# Designing a minibinder against a RelE/ParE family toxin

The target is a type II toxin-antitoxin system RelE/ParE family toxin from Blastopirellula.

Target sequence: MSRLRYSADAKTDLTNIAAHIAGDEPIAARRWLSKLREKCRFIASQPDIGDVREELGSDIRATALGRYVIYFRHRASGVEIVRILPGDCDPMYQQL

Starting binder sequence: MEHLYRVLTRKMAEDIRSVGDEPAARLAQQPADDPERHLREVLEKFAARTAGSSDPRVLRALERVRGLYDTYAAAAQIHRESQ

This is the structural model for those sequences.
């Protein structure tokens, strides 16, 4: 079974996004977290999904979730979610 | 998690006060050592105090408060997943 894990930075990213959404509409924050988990499980089940972004690091791939981009990499036994950033954010200026 | 917790406690207190349950609203704003347990206790107290109500405003407030707890629980669960 492919494993799914979140890096420390990705956990911080998703929590901050959820807090931002919850400031306006808490039900939307819960829904977003559910969609995030579904997308991440899908990524873990489909190892070739997403666009290769080797300029950001070894084995980095990216795919969209609404206005956010999920950055992930394959590990020997699954997928690691590396960062979750707004789509208008330039990842070259973020620490991946 | 601390920022999310602060937002959620504030929103819980607002929703609870909107239907006049001051004891449950005060519980939402009390300091606590365990955020997930604290939010669950607020939900449970509010649900118990509103048990049997058919007032649509109370029912909507309860659903909103449950959603706030579920939001924290979902984020906490992701933090616990280490696979």
């Amino acid at each position: 079974m492919s494993r799914l894990r979140y890096s420390a930075d990705a956990k911080t990213d998703l929590t901050n996004i959820a807090a931002h959404i919850a400031g306006d509409e808490p039900i939307a924050a819960r829904r977003w977290l559910s969609k995030l988990r579904e997308k991440c499980r899908f990524i873990a089940s489909q190892p070739d999904i997403g666009d290769v972004r080797e300029e950001l690091g070894s084995d980095i791939r990216a795919t969209a979730l609404g206005r956010y981009v999920i950055y992930f990499r394959h590990r020997a036994s699954g997928v690691e979610i590396v960062r979750i950033l707004p789509g208008d954010c330039d990842p070259m200026y973020q620490q991946l | 998690m601390e920022h999310l917790y602060r937002v959620l406690t504030r929103k819980m207190a607002e929703d609870i006060r909107s239907v006049g349950d001051e004891p449950a609203a005060r519980l939402a704003q009390q300091p606590a050592d365990d955020p997930e347990r604290h939010l669950r206790e607020v939900l449970e107290k509010f649900a118990a105090r509103t048990a049997g109500s058919s007032d649509p405003r109370v029912l909507r407030a309860l659903e909103r408060v449950r959603g706030l707890y579920d939001t924290y629980a979902a984020a906490a669960q992701i933090h616990r997943e280490s696979q």

All structures and binding effects here are computed, not measured, and may be mistaken.

## Variant 1

In the binder's fourth helix, Arg64 grazes target Ile27 and Leu68 rests on target Pro26. What does Arg64→Lys + Leu68→Glu do?

Prediction: The variant ranks about level with the starting design, which remains the baseline. Lys64 makes no lasting contact, while Glu68 still meets Pro26, perhaps using its nonpolar stem in place of leucine.

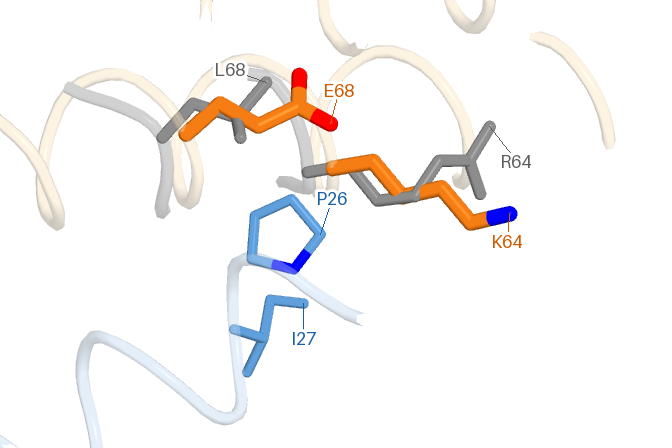
Arg64→Lys + Leu68→Glu near target Pro26 and Ile27, with old side chains gray, new ones orange and target residues blue. Here and below, any dashes link polar atoms that lie close in one sampled model; only those that persist from model to model count as bonds in the text.

## Variant 2

Leu4, in the binder's first helix, lies against target Thr15, Ala18 and Ala19. How does Leu4→Ile fare?

Prediction: The effect is neutral, and the baseline stays. Ile4 keeps Thr15 and Ala19 but loses Ala18, while binder Arg64 settles against target Pro26. Either hydrophobic shape seems to suit this patch.

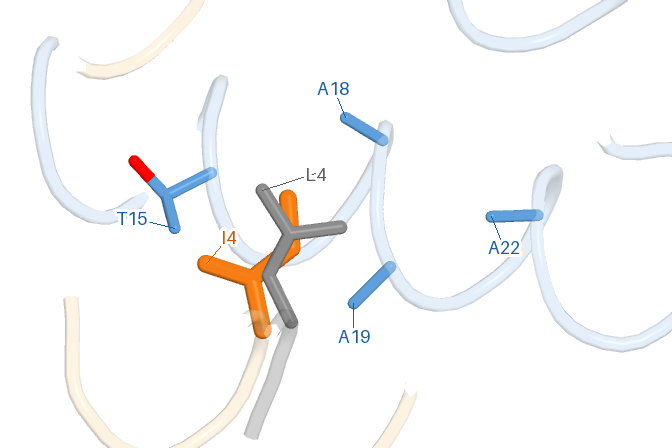
Leu4→Ile beside target Thr15, Ala18, Ala19 and Ala22.

## Variant 3

Next door, binder His3 touches target Ala19. What follows from His3→Tyr?

Prediction: The ranking hardly moves, so His3 stays. Tyrosine meets the same alanine, whose small methyl group probably offers little more to a larger ring.

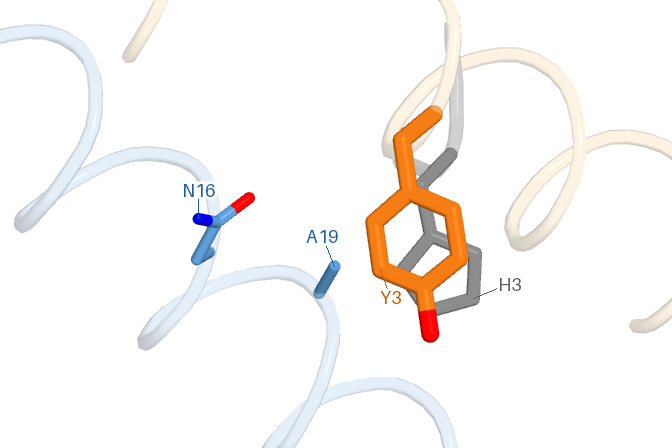
His3→Tyr near target Asn16 and Ala19.

## Variant 4

Binder Arg64 has only a glancing contact with target Ile27. How does Arg64→His compare?

Prediction: It ranks about the same and is not adopted. His64 brushes target Pro26, and binder His79 gains packing against target Thr15. Position 64 appears to contribute little in this baseline.

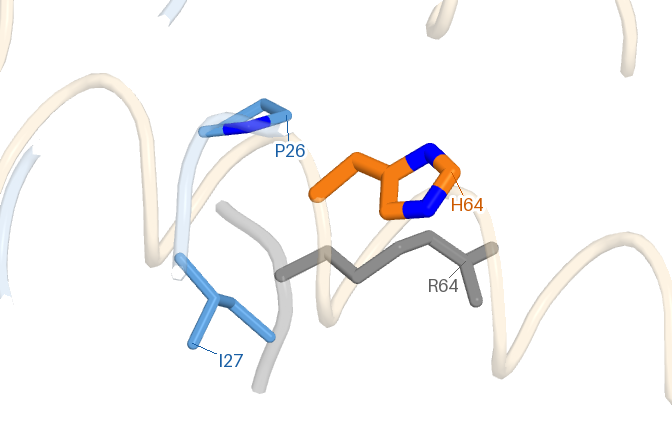
Arg64→His near target Pro26 and Ile27.

## Variant 5

Gln77, late in the binder's fourth helix, just reaches target Arg37. What is the effect of Gln77→Arg?

Prediction: The variant ranks better and becomes the baseline. Arg77 lies against Arg37, and binder Arg64 now rests on target Pro26. Neighboring positive charges would ordinarily repel, but arginines can stack their flat ends, and binder Glu81, already paired with Arg37, may offset the charge.

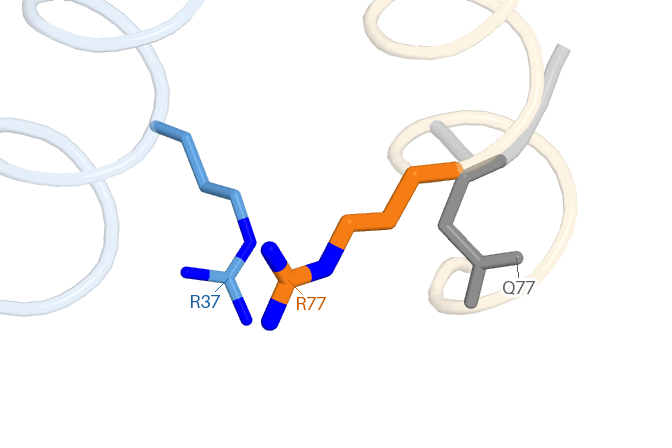
Gln77→Arg beside target Arg37.

## Variant 6

Binder Ile78 nestles against target Tyr6, Leu14 and Arg37, while binder Glu81 forms a salt bridge with that arginine. What happens with Ile78→Lys + Glu81→Trp?

Prediction: The effect is strongly negative, and the baseline holds. No reliable bound arrangement emerges. Putting a charge into a largely hydrophobic site and removing a salt bridge could each be costly, but their effects cannot be separated here.

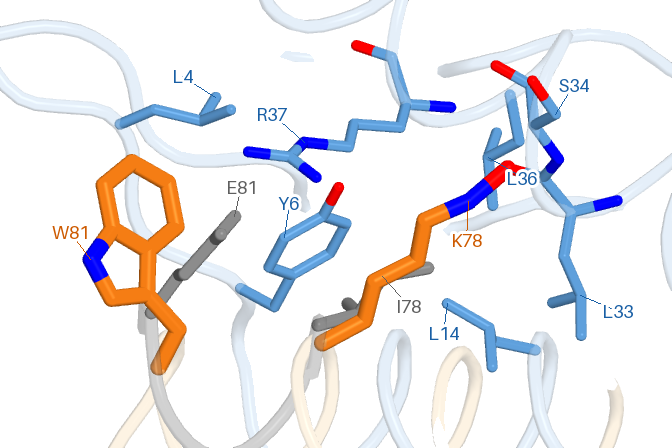
Ile78→Lys + Glu81→Trp, with target residues including Tyr6, Leu14, Leu33 and Arg37.

## Variant 7

Thr71, midway along the binder's fourth helix, hydrogen-bonds to the backbone of target Pro26 and Arg30 and touches target Ala29. How does Thr71→Asp rank?

Prediction: It ranks far worse and is discarded. Asp71 keeps the bond to Arg30 and touches Pro26, but the Pro26 bond and Ala29 contact disappear. Binder Glu63 and Arg64 also lose their packing on target Ile27 and Pro26, though binder His3 picks up target Ala19. Charged aspartate lacks threonine's hydroxyl donor and methyl group, which likely explains the poor fit.

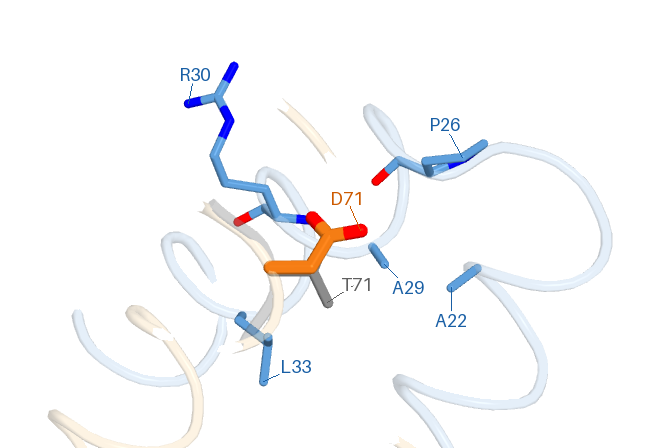
Thr71→Asp among target Pro26, Ala29, Arg30 and Leu33.

## Variant 8

Ala25, in the binder's second helix, has no persistent contact with the target. What comes of Ala25→Val?

Prediction: The ranking is essentially unchanged, as is the baseline. Valine also stays clear of the target, so its extra bulk presumably has little bearing on the interface.

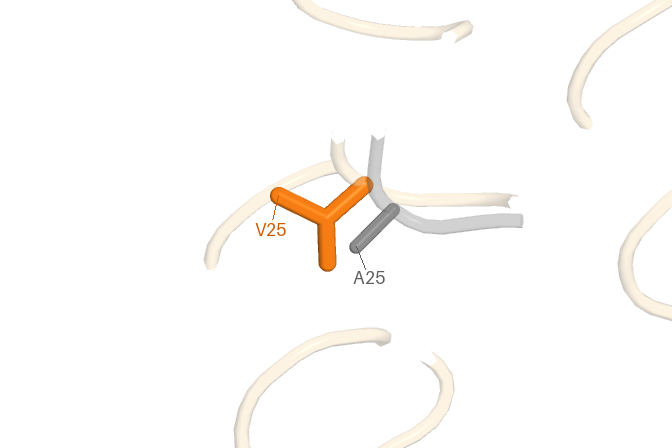
Ala25→Val, with no target residue near enough to be drawn.

## Variant 9

Binder Gly67 skims target Pro26, and binder Ile78 sits against target Tyr6, Leu14 and Arg37. What does Gly67→Met + Ile78→Leu bring?

Prediction: The pair ranks much worse and is dropped. Met67 reaches target Ile27, while Leu78 keeps Leu14 and Arg37 but loses Tyr6. Binder His3 and Lys11 gain contacts, but Glu63 and Arg64 lose their packing, and Thr71 its bond to target Arg30. Methionine's bulk may displace the helix, although either swap could contribute.

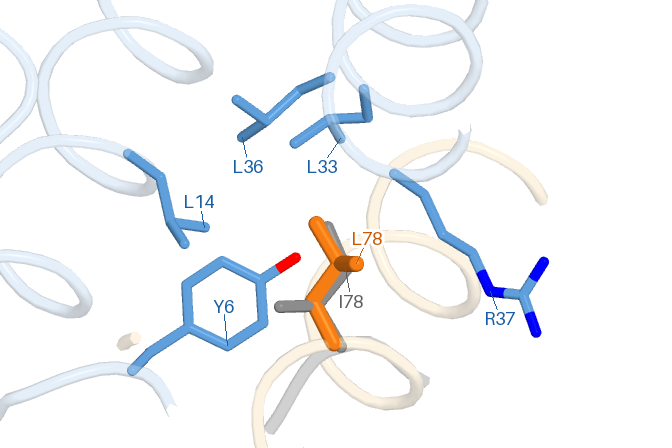
The Ile78→Leu swap among target Tyr6, Leu14, Leu33 and Arg37.

## Variant 10

Leu8, in the binder's first helix, lightly touches target Ala22, and binder Glu81 pairs with target Arg37. How does Leu8→His + Glu81→Trp fare?

Prediction: The baseline is retained, since the effect is sharply negative. The binder has no dependable placement on the target. Tryptophan cannot replace the salt bridge, but the swap at position 8 might matter as much.

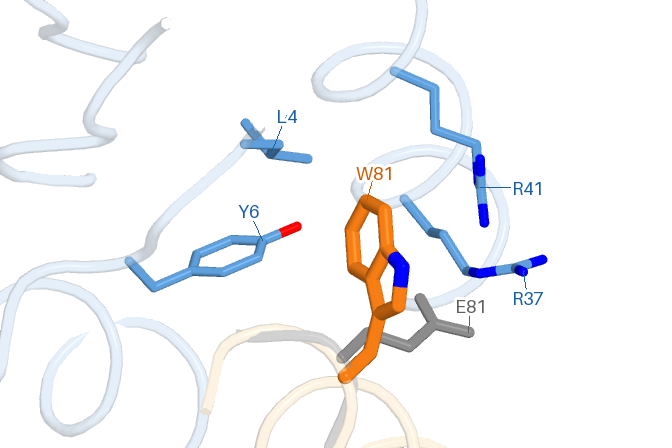
The Glu81→Trp swap near target Leu4, Tyr6, Arg37 and Arg41.

## Variant 11

Binder Ile78 contacts target Tyr6, Leu14 and Arg37. What does Ile78→Leu do alone?

Prediction: It ranks worse, so isoleucine stays. Leu78 trades Tyr6 for target Leu33, and binder His79 gains packing on target Thr15. The two side chains are equal in size and similarly hydrophobic, so the site seems sensitive to branching. The drop is smaller than in variant 9, suggesting that Met67 added a cost there.

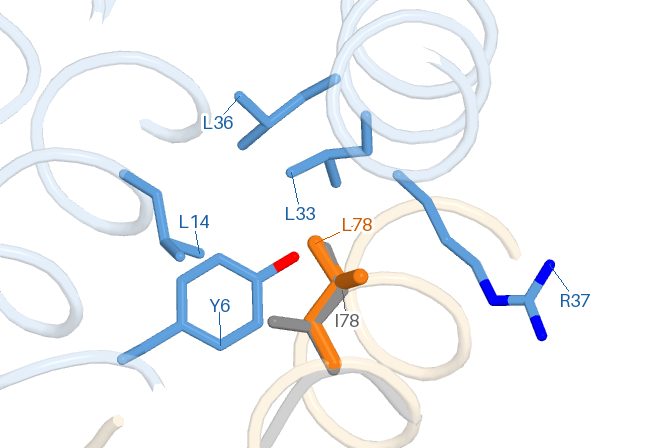
Ile78→Leu among target Tyr6, Leu14, Leu33 and Arg37.

## Variant 12

Binder Leu8 makes only slight contact with target Ala22. What about Leu8→His by itself?

Prediction: This variant ranks far worse and is set aside. His8 grazes Ala22 just as leucine did, so the contacts do not explain the drop. Leucine may support the binder's own fold. Variant 10 therefore cannot be blamed on Trp81 alone.

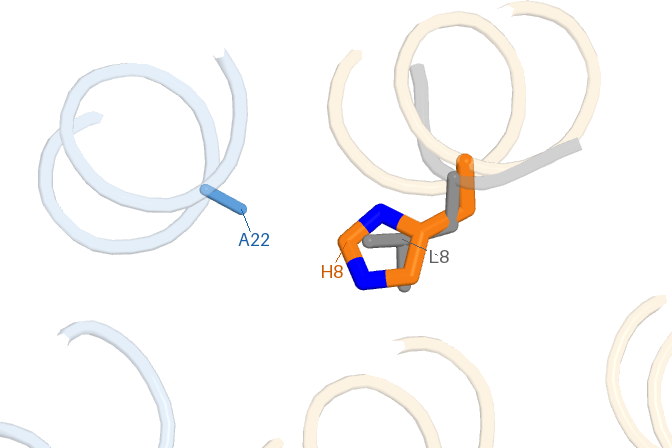
Leu8→His near target Ala22.

## Variant 13

Binder Val7 brushes target Ala19, and binder Asp70 lies against target Arg30. What is the effect of Val7→Asn + Asp70→Glu?

Prediction: The effect is positive, and both swaps enter the baseline. Asn7 sits more firmly on Ala19, and Glu70 adds a salt bridge to Arg30, plausibly through its longer reach. Binder Arg64 gains a hydrogen bond to the backbone of target Asp24, while binder Lys11 loses one to target Gly23. Neither swap is tested alone, so the credit belongs to the pair.

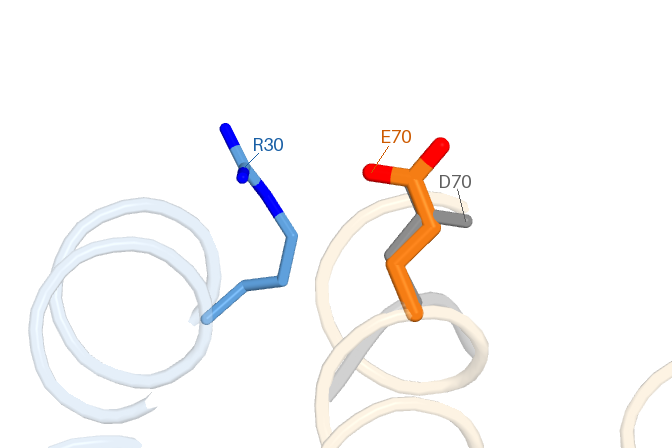
The Asp70→Glu swap beside target Arg30.

## Variant 14

Lys11, in the binder's first helix, now only skims target Ala22 and Gly23, while binder Ile78 rests on target Tyr6 and Arg37. How does Lys11→Arg + Ile78→Val compare?

Prediction: It ranks much worse, leaving the baseline in place. Arg11 touches Gly23 and bonds to its backbone, while Val78 meets Tyr6 and target Leu14 but loses Arg37. Binder Leu4 leaves target Ala18, and binder Arg64 and Thr71 lose their bonds to target Asp24 and Arg30. Valine may underfill the site, though this pair cannot establish that.

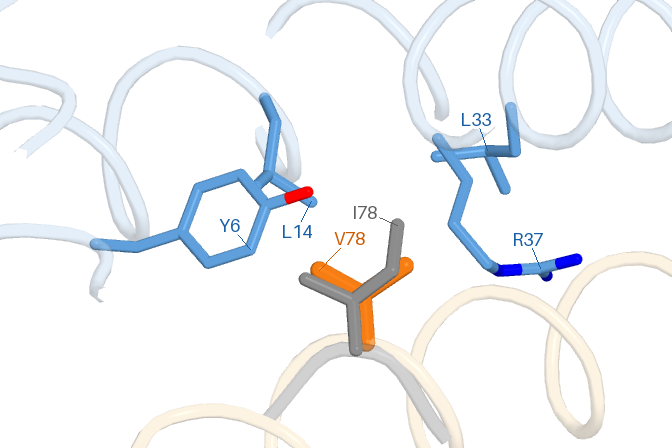
The Ile78→Val swap among target Tyr6, Leu14, Leu33 and Arg37.

## Variant 15

Binder Arg64 hydrogen-bonds to the backbone of target Asp24 and lies on target Pro26. What follows from Arg64→Ala?

Prediction: The effect is strongly negative, and arginine is kept. Ala64 makes no lasting contact. Binder Leu4 and Asn7 lose target Ala18 and Ala19, and binder Thr71 loses its bond to target Arg30. Lysine and histidine were tolerated before the Asp24 bond appeared, so arginine may have become an anchor since, or alanine may simply be too short.

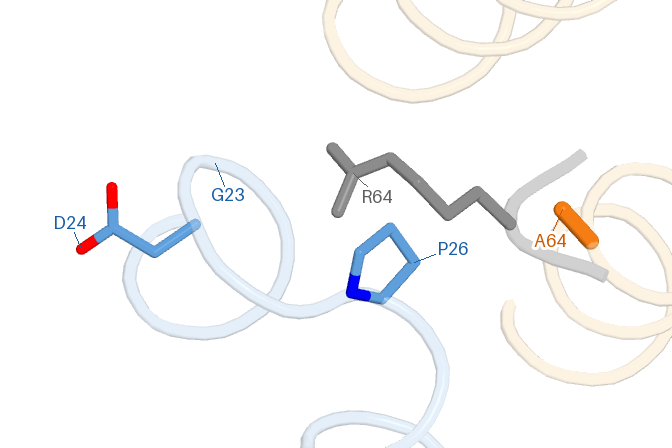
Arg64→Ala near target Gly23, Asp24 and Pro26.

## Variant 16

Binder Lys11 sits loosely beside target Ala22 and Gly23. What does Lys11→Arg do alone?

Prediction: The variant ranks better and takes over as the baseline. Arg11 lies against both residues, and binder Gln83 gains a backbone-to-backbone hydrogen bond with target Leu4. Arginine's broad, flat end may cover these small residues better than lysine does. This also points to Val78 as the liability in variant 14.

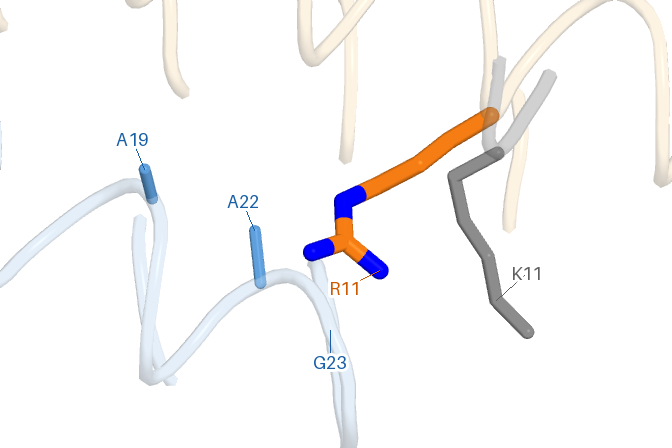
Lys11→Arg beside target Ala19, Ala22 and Gly23.

## Variant 17

Binder Arg64 engages target Asp24 and Pro26, and binder Arg77 lies against target Arg37. How does Arg64→His + Arg77→Glu fare?

Prediction: The pair ranks far worse and is not kept. His64 loses the Asp24 bond and only brushes Pro26, while Glu77 grazes Arg37 without forming a salt bridge. Contacts shift elsewhere too: binder Arg11 leaves target Ala22, and binder Ile78 trades target Leu33 for Leu14. Either swap could be responsible, but an opposite charge nearby evidently does not guarantee an ion pair.

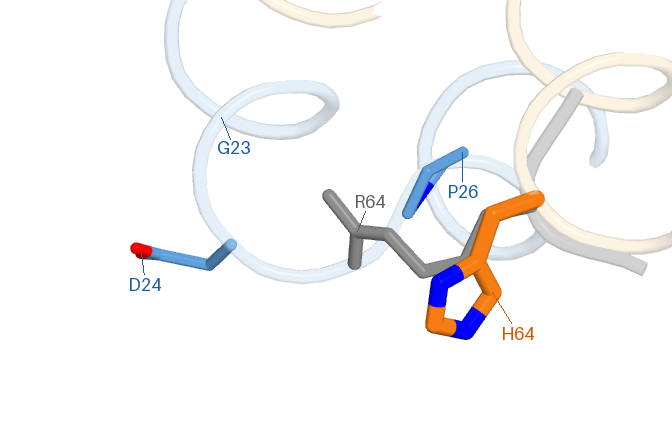
The Arg64→His swap near target Gly23, Asp24 and Pro26.

## What this target wants from a binder

The best design is variant 16, which carries Val7→Asn + Lys11→Arg + Asp70→Glu + Gln77→Arg. It ranks far better than the start, and its interface is predicted with confidence.

Final binder sequence: MEHLYRNLTRRMAEDIRSVGDEPAARLAQQPADDPERHLREVLEKFAARTAGSSDPRVLRALERVRGLYETYAAAARIHRESQ

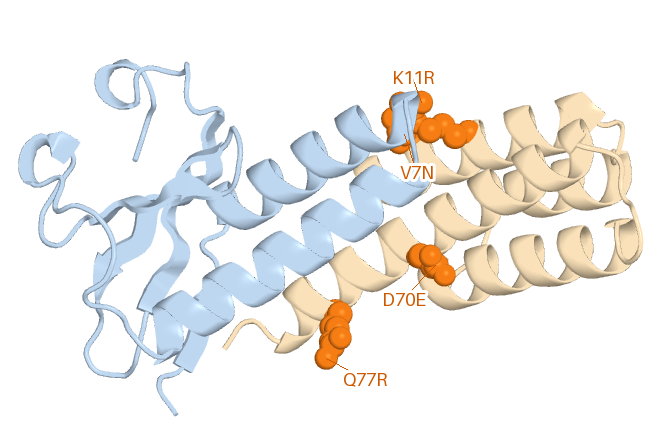
The final complex, with the target pale blue, the binder pale orange and side chains that differ from the start as orange spheres.

The predictions favor a binder whose fourth helix carries most of the interface. They support isoleucine at 78 against target Tyr6, Leu33 and Arg37, and threonine at 71 for hydrogen bonds to the target backbone. Arginine is preferred at 64, reaching target Asp24, and at 77, lying against target Arg37. Glutamates at 70 and 81 pair with target Arg30 and Arg37, though neither contribution is isolated.

In the binder's first helix, the predictions favor arginine at 11 over target Ala22 and Gly23, and leucine at 8. Asparagine at 7 is favored together with Glu70. Position 4 accepts leucine or isoleucine, and positions 3 and 25 tolerate the swaps tried.

The predictions argue against aspartate at 71, histidine at 8, alanine at 64, and leucine or valine at 78. Met67, Glu77, Lys78 and Trp81 appear only in poorly ranked pairs, so the case against each is less certain.